Scientist: The target is a peptidoglycan binding domain from Arachnia: MTIERPGISRRSLLTTTAVGVPAMGLLGAANLFGAATANAVPPVTIDGYWGPQTTTAFQWLFGTVQDGVVSSQLASQSAPNTGLAGGWEWVADANAEGSAVIRAIQENLRIPVDGLIGPTTINAIQAHESQPQTGVLKAGSQTIKIVQQMLSYGRF

The starting binder is a nanobody, numbered sequentially along its chain: QLQLVESGGGLVQPGGSLRLSCAASGFTLGFNRMAWVRQPHGKGLEYIATIFGRIGTTWYSDSVKGRFTISRDNAKNTLYLQMNSLKPEDTAMYYCAKTEYIDGPSKLQYYKGQGTQVTVSS

Predicted structure:
């Protein structure tokens, strides 16, 4: 796990105050039925295309910023992975810095955490869903459909 | 205002057990990524356990895996660390931390409490 290294230190106080407490705002807004709604799984269409709904559901599940965006991904991964739809930010490979939601997925799958979609992460997702490990997610992917179904149940 | 208050530290003999608590206020502990971090005297911080997400994904460092258990009680807004089979090398200040994966070059940000001392000596 990448977290065992010491030295992440003084920034902790300033960063924590900047992040806030997002879950508290949801509970405060809806006393009668809003708390139940705030805990509801985001809608996920089961279509085999990993777009903003699928990303938002992952973000909800893992507690990262819920903006439906997978930021700063390797442009070289766009063409092979025709199942990755809207909400993917493709940048020149040398400039890719990774996305929080991919880091959370990678930590959950117990693989190296670099925040980047690619064959290693895709193989791990495919293995997790008992699918052939092709290292790519094509349009209409059965792997993506299974992921979407699990996310619709608040699972992964 | 966010606050994390650790408690439950103390002096124990090798092989003993302790349960650390971390009371959170100013935010819902719930689904946030939470960690226990320790600092032996004169050394750097070591992440030893995390729990995150709505499904409660956990991770442990090799130094504590099988001996320590992280858990949370969202009704009490409290994080726990059950420490069993304690060794002298577990002697450290233990901190509860709220962590967050972020986009960009700073991959992890966190806020930690003031800590609770655990001393394991024969």
């Amino acid at each position: 796990m990448t977290i065992e290294r010491p030295g992440i230190s003084r920034r902790s106080l300033l960063t924590t105050t900047a992040v806030g407490v997002p879950a508290m705002g949801l509970l405060g807004a809806a006393n009668l039925f809003g708390a139940a709604t705030a805990n509801a799984v985001p809608p996920v269409t089961i279509d085999g295309y990993w777009g903003p709904q699928t990303t938002t559901a992952f973000q909800w599940l893992f507690g990262t910023v819920q903006d439906g965006v997978v930021s700063s991904q390797l442009a070289s991964q766009s063409a092979p992975n025709t199942g990755l739809a809207g909400g993917w930010e493709w940048v020149a490979d040398a400039n890719a810095e990774g996305s929080a939601v991919i880091r959370a997925i990678q930590e959950n799958l117990r693989i190296p955490v670099d925040g980047l979609i690619g064959p290693t992460t895709i193989n791990a997702i495919q293995a997790h869903e008992s699918q052939p490990q092709t290292g790519v997610l094509k349009a209409g992917s059965q792997t993506i459909k299974i992921v979407q179904q699990m996310l619709s149940y608040g699972r992964f | 205002q966010l606050q994390l208050v650790e408690s439950g530290g103390g002096l124990v003999q090798p092989g003993g057990s302790l349960r650390l608590s971390c009371a959170a206020s100013g935010f819902t502990l719930g689904f946030n990524r939470m960690a226990w971090v320790r600092q032996p005297h004169g050394k750097g911080l070591e992440y030893i356990a995390t729990i995150f997400g709505r499904i409660g994904t956990t991770w442990y460092s090799d130094s504590v895996k099988g001996r320590f258990t992280i858990s949370r009680d969202n009704a009490k807004n409290t994080l726990y660390l059950q420490m069993n089979s304690l060794k002298p090398e577990d002697t450290a200040m233990y901190y509860c931390a709220k962590t967050e994966y972020i986009d960009g070059p700073s991959k992890l940000q966190y806020y930690k409490g003031q800590g609770t001392q655990v001393t394991v000596s024969s």

Colleague: All structures and binding effects here are model predictions, not experimental findings.

Scientist: The binder's Glu100 only grazes the target's Val65. With E100R, would the binder hold on more firmly?

Colleague: No, far less firmly, by prediction. The mutant cannot be placed reliably on the target, so no contacts explain the cost of reversing this charge. The starting design stays the parent.

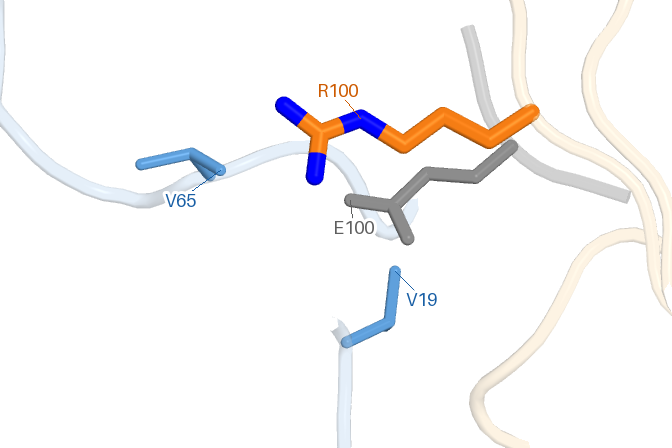
E100R overlaid on the parent's pose, with the old side chain gray, the new one orange, and target residues Val19 and Val65 blue. Throughout, dashed lines are the polar contacts of just the one model drawn; some don't hold up in repeat predictions, and the text doesn't count them.

Scientist: The binder's Thr28 has no consistent contact with the target. How does T28L compare with the parent?

Colleague: It is predicted to underperform. The binder changes position, but leucine finds no lasting partner either, so the contacts leave the loss unexplained.

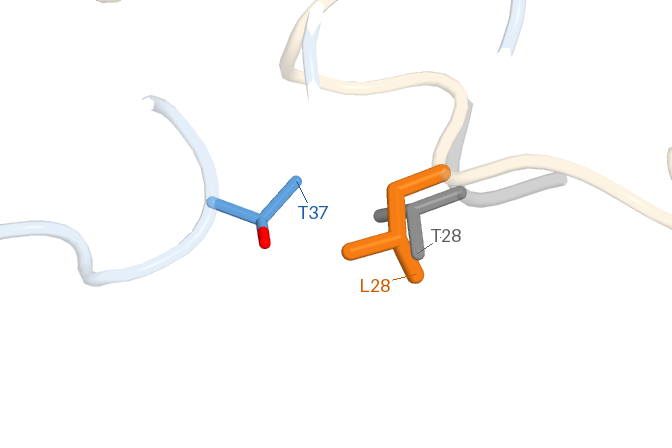
T28L near target Thr37, with the parent overlaid on the mutant's pose.

Scientist: The binder's Thr57 rests against the target's Asn108 and hydrogen-bonds to it. Is the effect of T57A on affinity positive, negative or null?

Colleague: About null in the model, so the parent stays. The pose moves and alanine only brushes Asn108, which suggests that the threonine's hydrogen bond adds little.

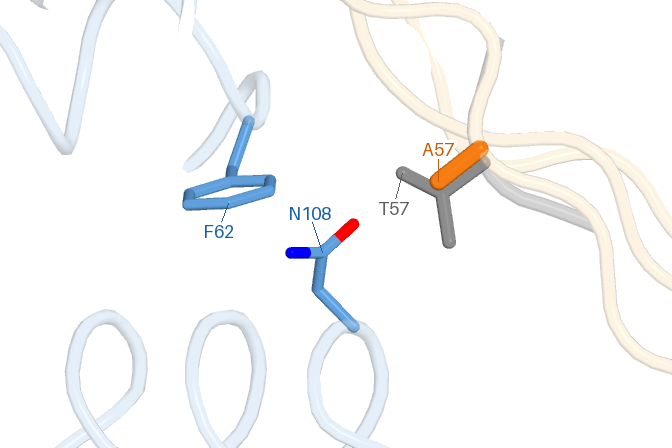
T57A with target residues Phe62 and Asn108.

Scientist: The binder's Ile102 hydrogen-bonds through its backbone to the target's Arg103. Would I regret ordering I102T?

Colleague: No, predicted binding improves, and this mutant becomes the parent. Threonine keeps the same backbone bond in an altered pose. A smaller, more polar side chain may sit more comfortably here, though no new contact accounts for the gain.

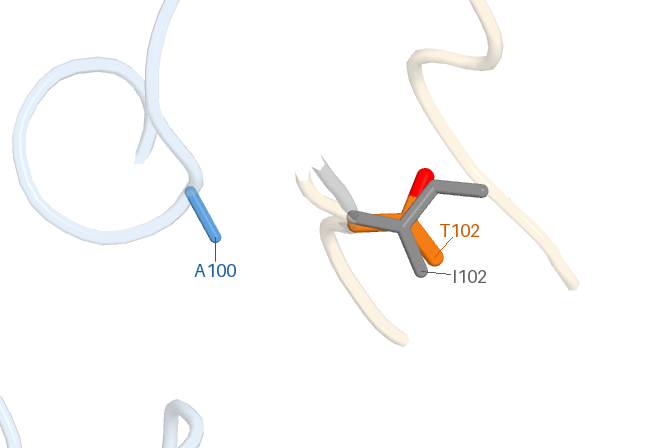
I102T beside target Ala100.

Scientist: The binder's Phe31 lightly touches the target's Asn39, Phe62 and Gly63. True or false: with F31V, it no longer binds as well as the parent.

Colleague: False; it is predicted to bind better, and F31V is carried forward. The binder repositions, with valine just reaching Phe62 and Gly63. Perhaps the bulky ring hinders seating while offering little packing in return.

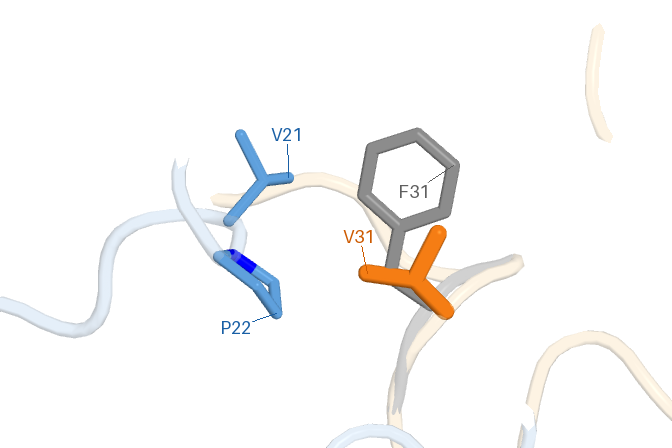
F31V with target Val21 and Pro22, the parent superimposed on the mutant's pose.

Scientist: The binder's Tyr101 lies against the target's Ile8, Ala100, Arg103, Ala104, Glu107 and Val113, and hydrogen-bonds to Glu107. Would Y101N give a firmer hold?

Colleague: No, the modelled hold is weaker. Asparagine meets Ala100 and hydrogen-bonds to Arg103, but probably cannot replace the ring's broad coverage of that helix. As the pose shifts, the binder's Val31 and Asp103 gain contacts while its Phe52 and Ile55 lose some.

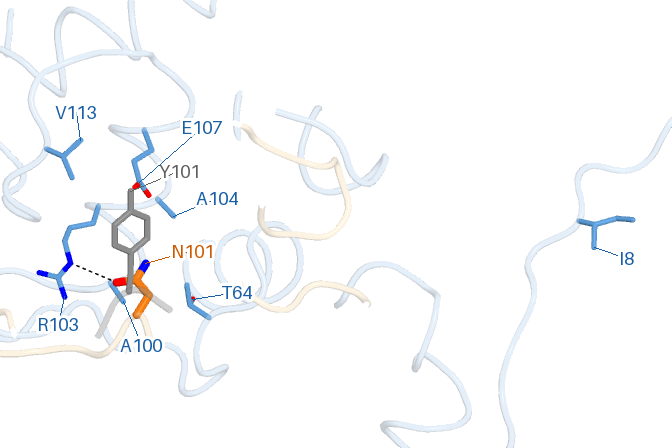
Y101N among target residues including Ala100, Arg103, Ala104 and Glu107.

Scientist: The binder's Arg33 forms a salt bridge with the target's Glu107, though it also sits near the target's like-charged Arg5. How does R33W measure up?

Colleague: It is expected to fall far below the parent. Tryptophan contacts the target's Ala104 and Glu107 and hydrogen-bonds to its Phe62 backbone. The likely costs are the missing charge pair and a displaced pose, in which the binder's Tyr101 loses much of its packing.

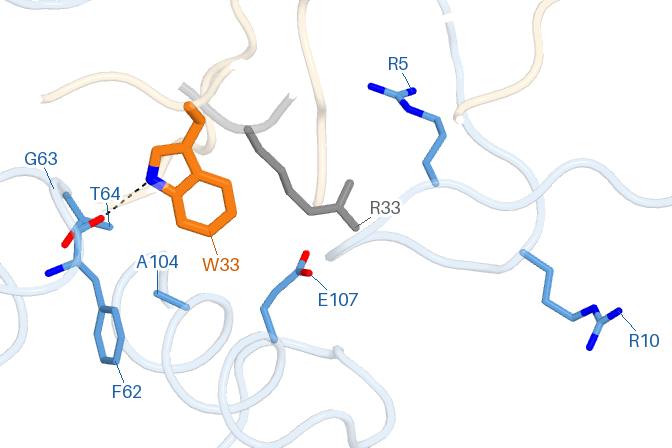
R33W with target residues including Arg5, Phe62, Ala104 and Glu107.

Scientist: The binder's Ile55 nestles against the target's Leu61 and Phe62, sharing a backbone hydrogen bond with Leu61. Which way does I55F move affinity, if at all?

Colleague: Sharply down, by prediction. Phenylalanine lies against the target's Trp60 and Leu61, without the backbone bond or the Phe62 contact. The larger ring probably keeps the two backbones from pairing.

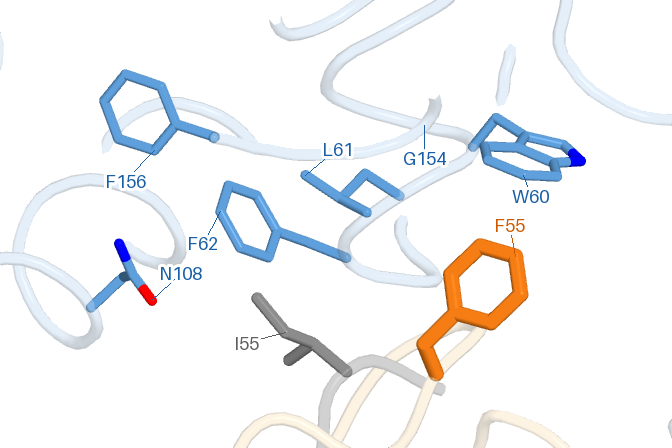
I55F with target residues including Trp60, Leu61 and Phe62.

Scientist: The binder's Phe52 contacts the target's Phe62, Ala104, Glu107 and Asn108. Is F52L an order I'd regret?

Colleague: No, computed binding improves, making this the new parent. In an adjusted pose, leucine retains all those partners except Ala104. It may fit this helical surface more easily than a rigid ring while still supplying hydrophobic packing.

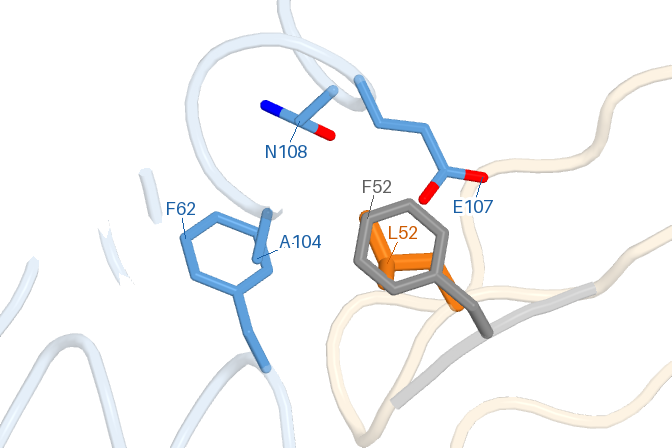
F52L with target Phe62, Ala104, Glu107 and Asn108.

Scientist: The binder's Lys107 leans on the target's Arg103. True or false: K107G weakens binding.

Colleague: False; predicted binding is about the same, and the parent keeps lysine. Glycine hardly reaches Arg103, but the pose moves and the binder's Gly104 backbone hydrogen-bonds to that arginine. Meanwhile the binder's Asp103 loses its bond to the target's Ser99. These changes may roughly cancel.

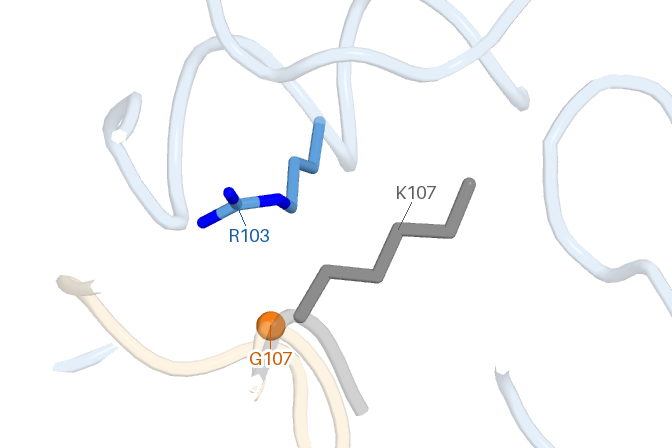
K107G beside target Arg103, with the parent laid over the mutant's pose.

Scientist: Back to the binder's Thr57, which touches and hydrogen-bonds to the target's Asn108. Would T57R grip more firmly?

Colleague: No, about as firmly as before in the model, so it is not kept. Arginine lies along the target's Asn108 and Arg110, where repulsion between the positive charges may offset the added packing. The bond from the binder's Asp103 to the target's Ser99 is also lost.

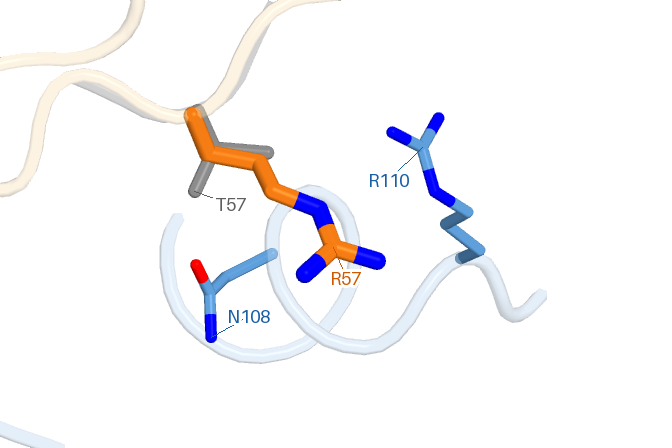
T57R with target Asn108 and Arg110.

Scientist: In this parent, the binder's Val31 only skims the target's Gly63. How do you rate V31I?

Colleague: It is predicted to match the parent, so valine stays. The pose changes, yet isoleucine makes only glancing contact with the target's Phe62 and Gly63. One extra carbon apparently buries too little surface to matter.

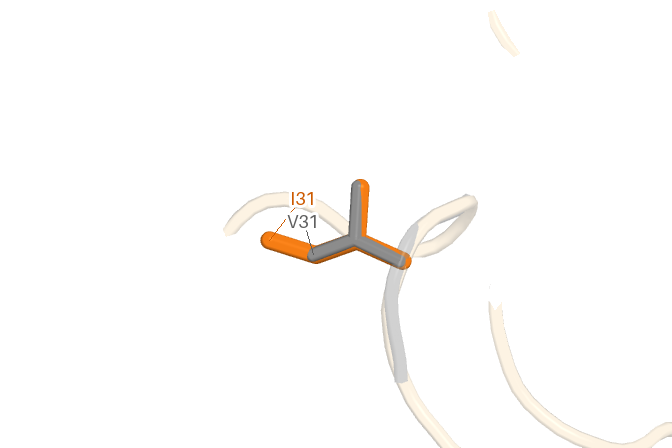
V31I, with no target residue near enough to be drawn.

Scientist: The binder's Tyr101 still covers the target's Ala100, Arg103, Ala104, Glu107 and Val113, with its hydrogen bond to Glu107. Is Y101V positive, negative or null for affinity?

Colleague: Strongly negative, as computed. Valine retains only Arg103. The binder shifts, gaining a backbone bond from its Gly104 to the target's Gly98, but its Thr50 and Lys107 lose contacts. Hydrophobicity alone seems insufficient without tyrosine's reach and hydroxyl.

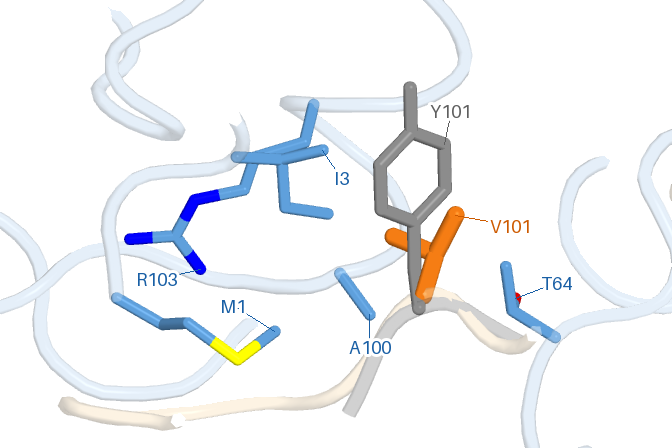
Y101V with target residues including Thr64, Ala100 and Arg103, the parent overlaid on the mutant's pose.

Scientist: The binder's Asp103 hydrogen-bonds to the target's Ser71, Ser99 and Ala100 backbone, but lies near the target's negatively charged Asp67. Would I be sorry to order D103W?

Colleague: Probably; predicted binding gets much worse. In a changed pose, tryptophan loosely brushes the target's Ser71, Glu97 through Ala100, and Arg103, making none of those bonds. This polar site seems to need a compact hydrogen-bond acceptor, even with a like charge nearby.

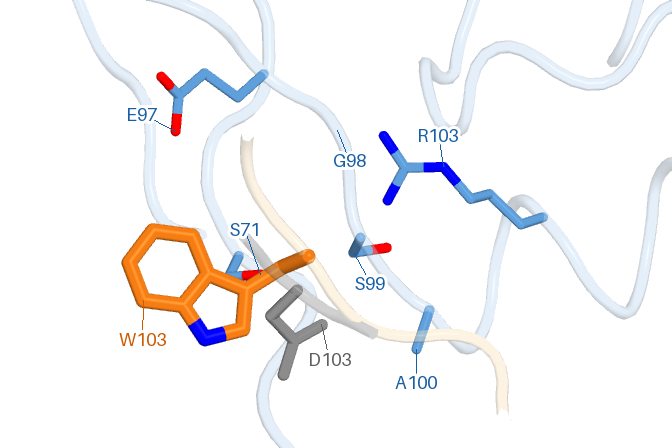
D103W with target residues including Ser71, Ser99 and Ala100, the parent superimposed on the mutant's pose.

Scientist: T57Q puts a longer polar side chain where the binder's Thr57 bonds to the target's Asn108. True or false: this mutant binds less well.

Colleague: False; it is expected to bind about as well, leaving the parent unchanged. Glutamine rests on Asn108 and hydrogen-bonds to its backbone, while the shifted binder loses the bond from its Thr50 to the target's Glu107. Position 57 appears tolerant of quite different side chains.

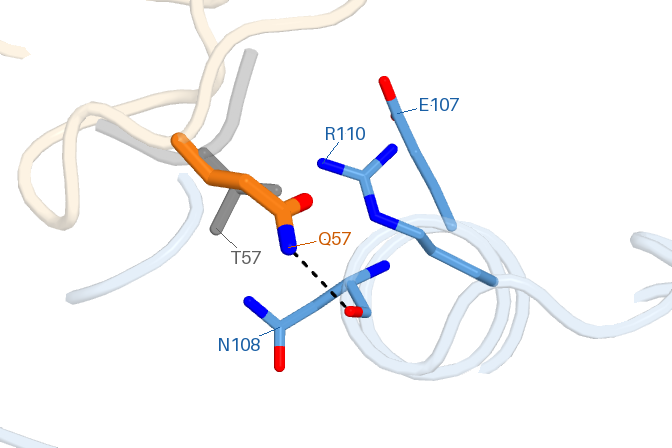
T57Q with target Glu107, Asn108 and Arg110.

Scientist: The binder's Leu52 sits against the target's Phe62, Glu107 and Asn108. Would L52N tighten the hold?

Colleague: No, it loosens the predicted hold. Asparagine scarcely meets Glu107, and the binder's Thr50, Thr57 and Asp103 all lose contacts as the pose moves. Since asparagine is close to leucine in size, the position probably needs hydrophobic character.

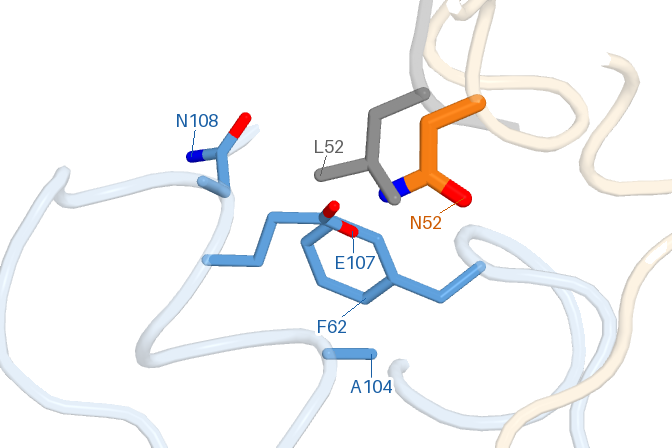
L52N with target Phe62, Ala104, Glu107 and Asn108.

Scientist: The binder's Thr102 makes a backbone hydrogen bond to the target's Arg103. How does T102F fare against the parent?

Colleague: It underperforms in the predictions. That bond survives, but the binder moves and its Thr50 no longer bonds to the target's Glu107. With isoleucine also ranking below threonine, larger hydrophobic side chains may disturb how this loop sits.

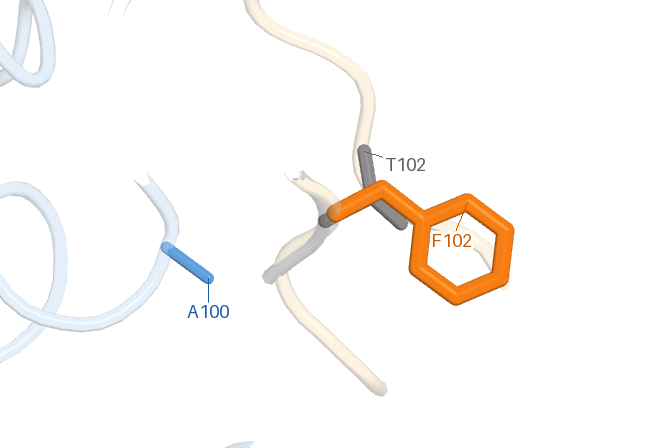
T102F beside target Ala100.

Scientist: The binder's Arg54 hydrogen-bonds to the backbones of the target's Ala38 and Trp60, lies across Trp60 and Leu61, and pairs backbones with Leu61. Does R54M raise affinity, lower it or neither?

Colleague: It lowers predicted affinity. Methionine preserves the packing and backbone pairing in a shifted pose, but its side chain cannot donate hydrogen bonds. Losing those to Ala38 and Trp60 is the likely cost.

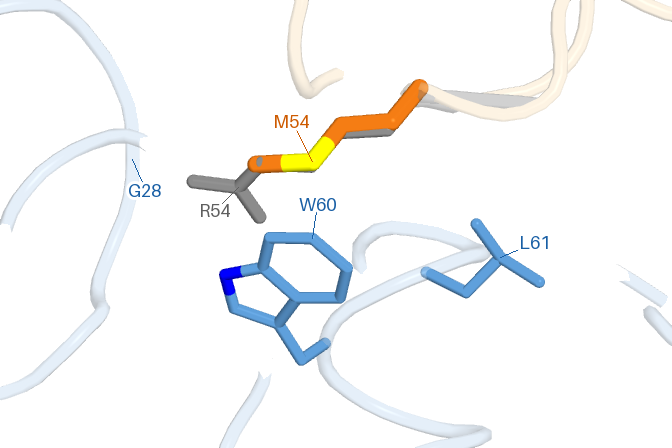
R54M with target Gly28, Trp60 and Leu61, the parent laid over the mutant's pose.

Scientist: Which design ranks highest overall?

Colleague: The one carrying F31V, F52L and I102T. Its interface is confidently modelled, and it is predicted to bind far better than the start: QLQLVESGGGLVQPGGSLRLSCAASGFTLGVNRMAWVRQPHGKGLEYIATILGRIGTTWYSDSVKGRFTISRDNAKNTLYLQMNSLKPEDTAMYYCAKTEYTDGPSKLQYYKGQGTQVTVSS

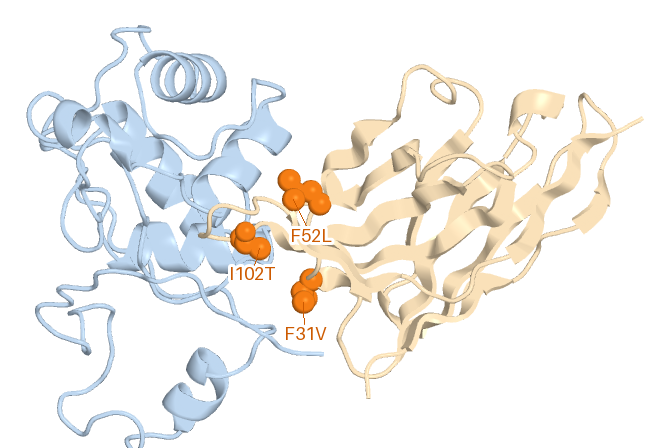
The whole final complex, with the target pale blue, the binder pale orange, and side chains that differ from the start as orange spheres.

Scientist: So what does this target want from a binder?

Colleague: The predictions favor covering two helical patches. On the target's Ala100 to Asn108 stretch, they favor a binder with tyrosine at 101 for broad packing and a hydrogen bond, arginine at 33 to pair with the target's Glu107, and aspartate at 103 to bond with nearby loop serines. At the target's Trp60 to Phe62 patch, they favor the binder's Arg54 as a hydrogen-bond donor and Ile55 for packing that lets the backbones meet. The binder's Leu52 bridges both patches, and ranks above an aromatic or a polar replacement.

Elsewhere on the binder, they favor small, polar threonine at 102 and valine or isoleucine at 31, while positions 57 and 107 tolerate the substitutions tried. They disfavor large rings at 31, 33, 52, 55, 102 and 103, and short side chains at 101. They also favor keeping Glu100 and Thr28, where mutations hurt predicted binding even though neither residue makes much contact with the target.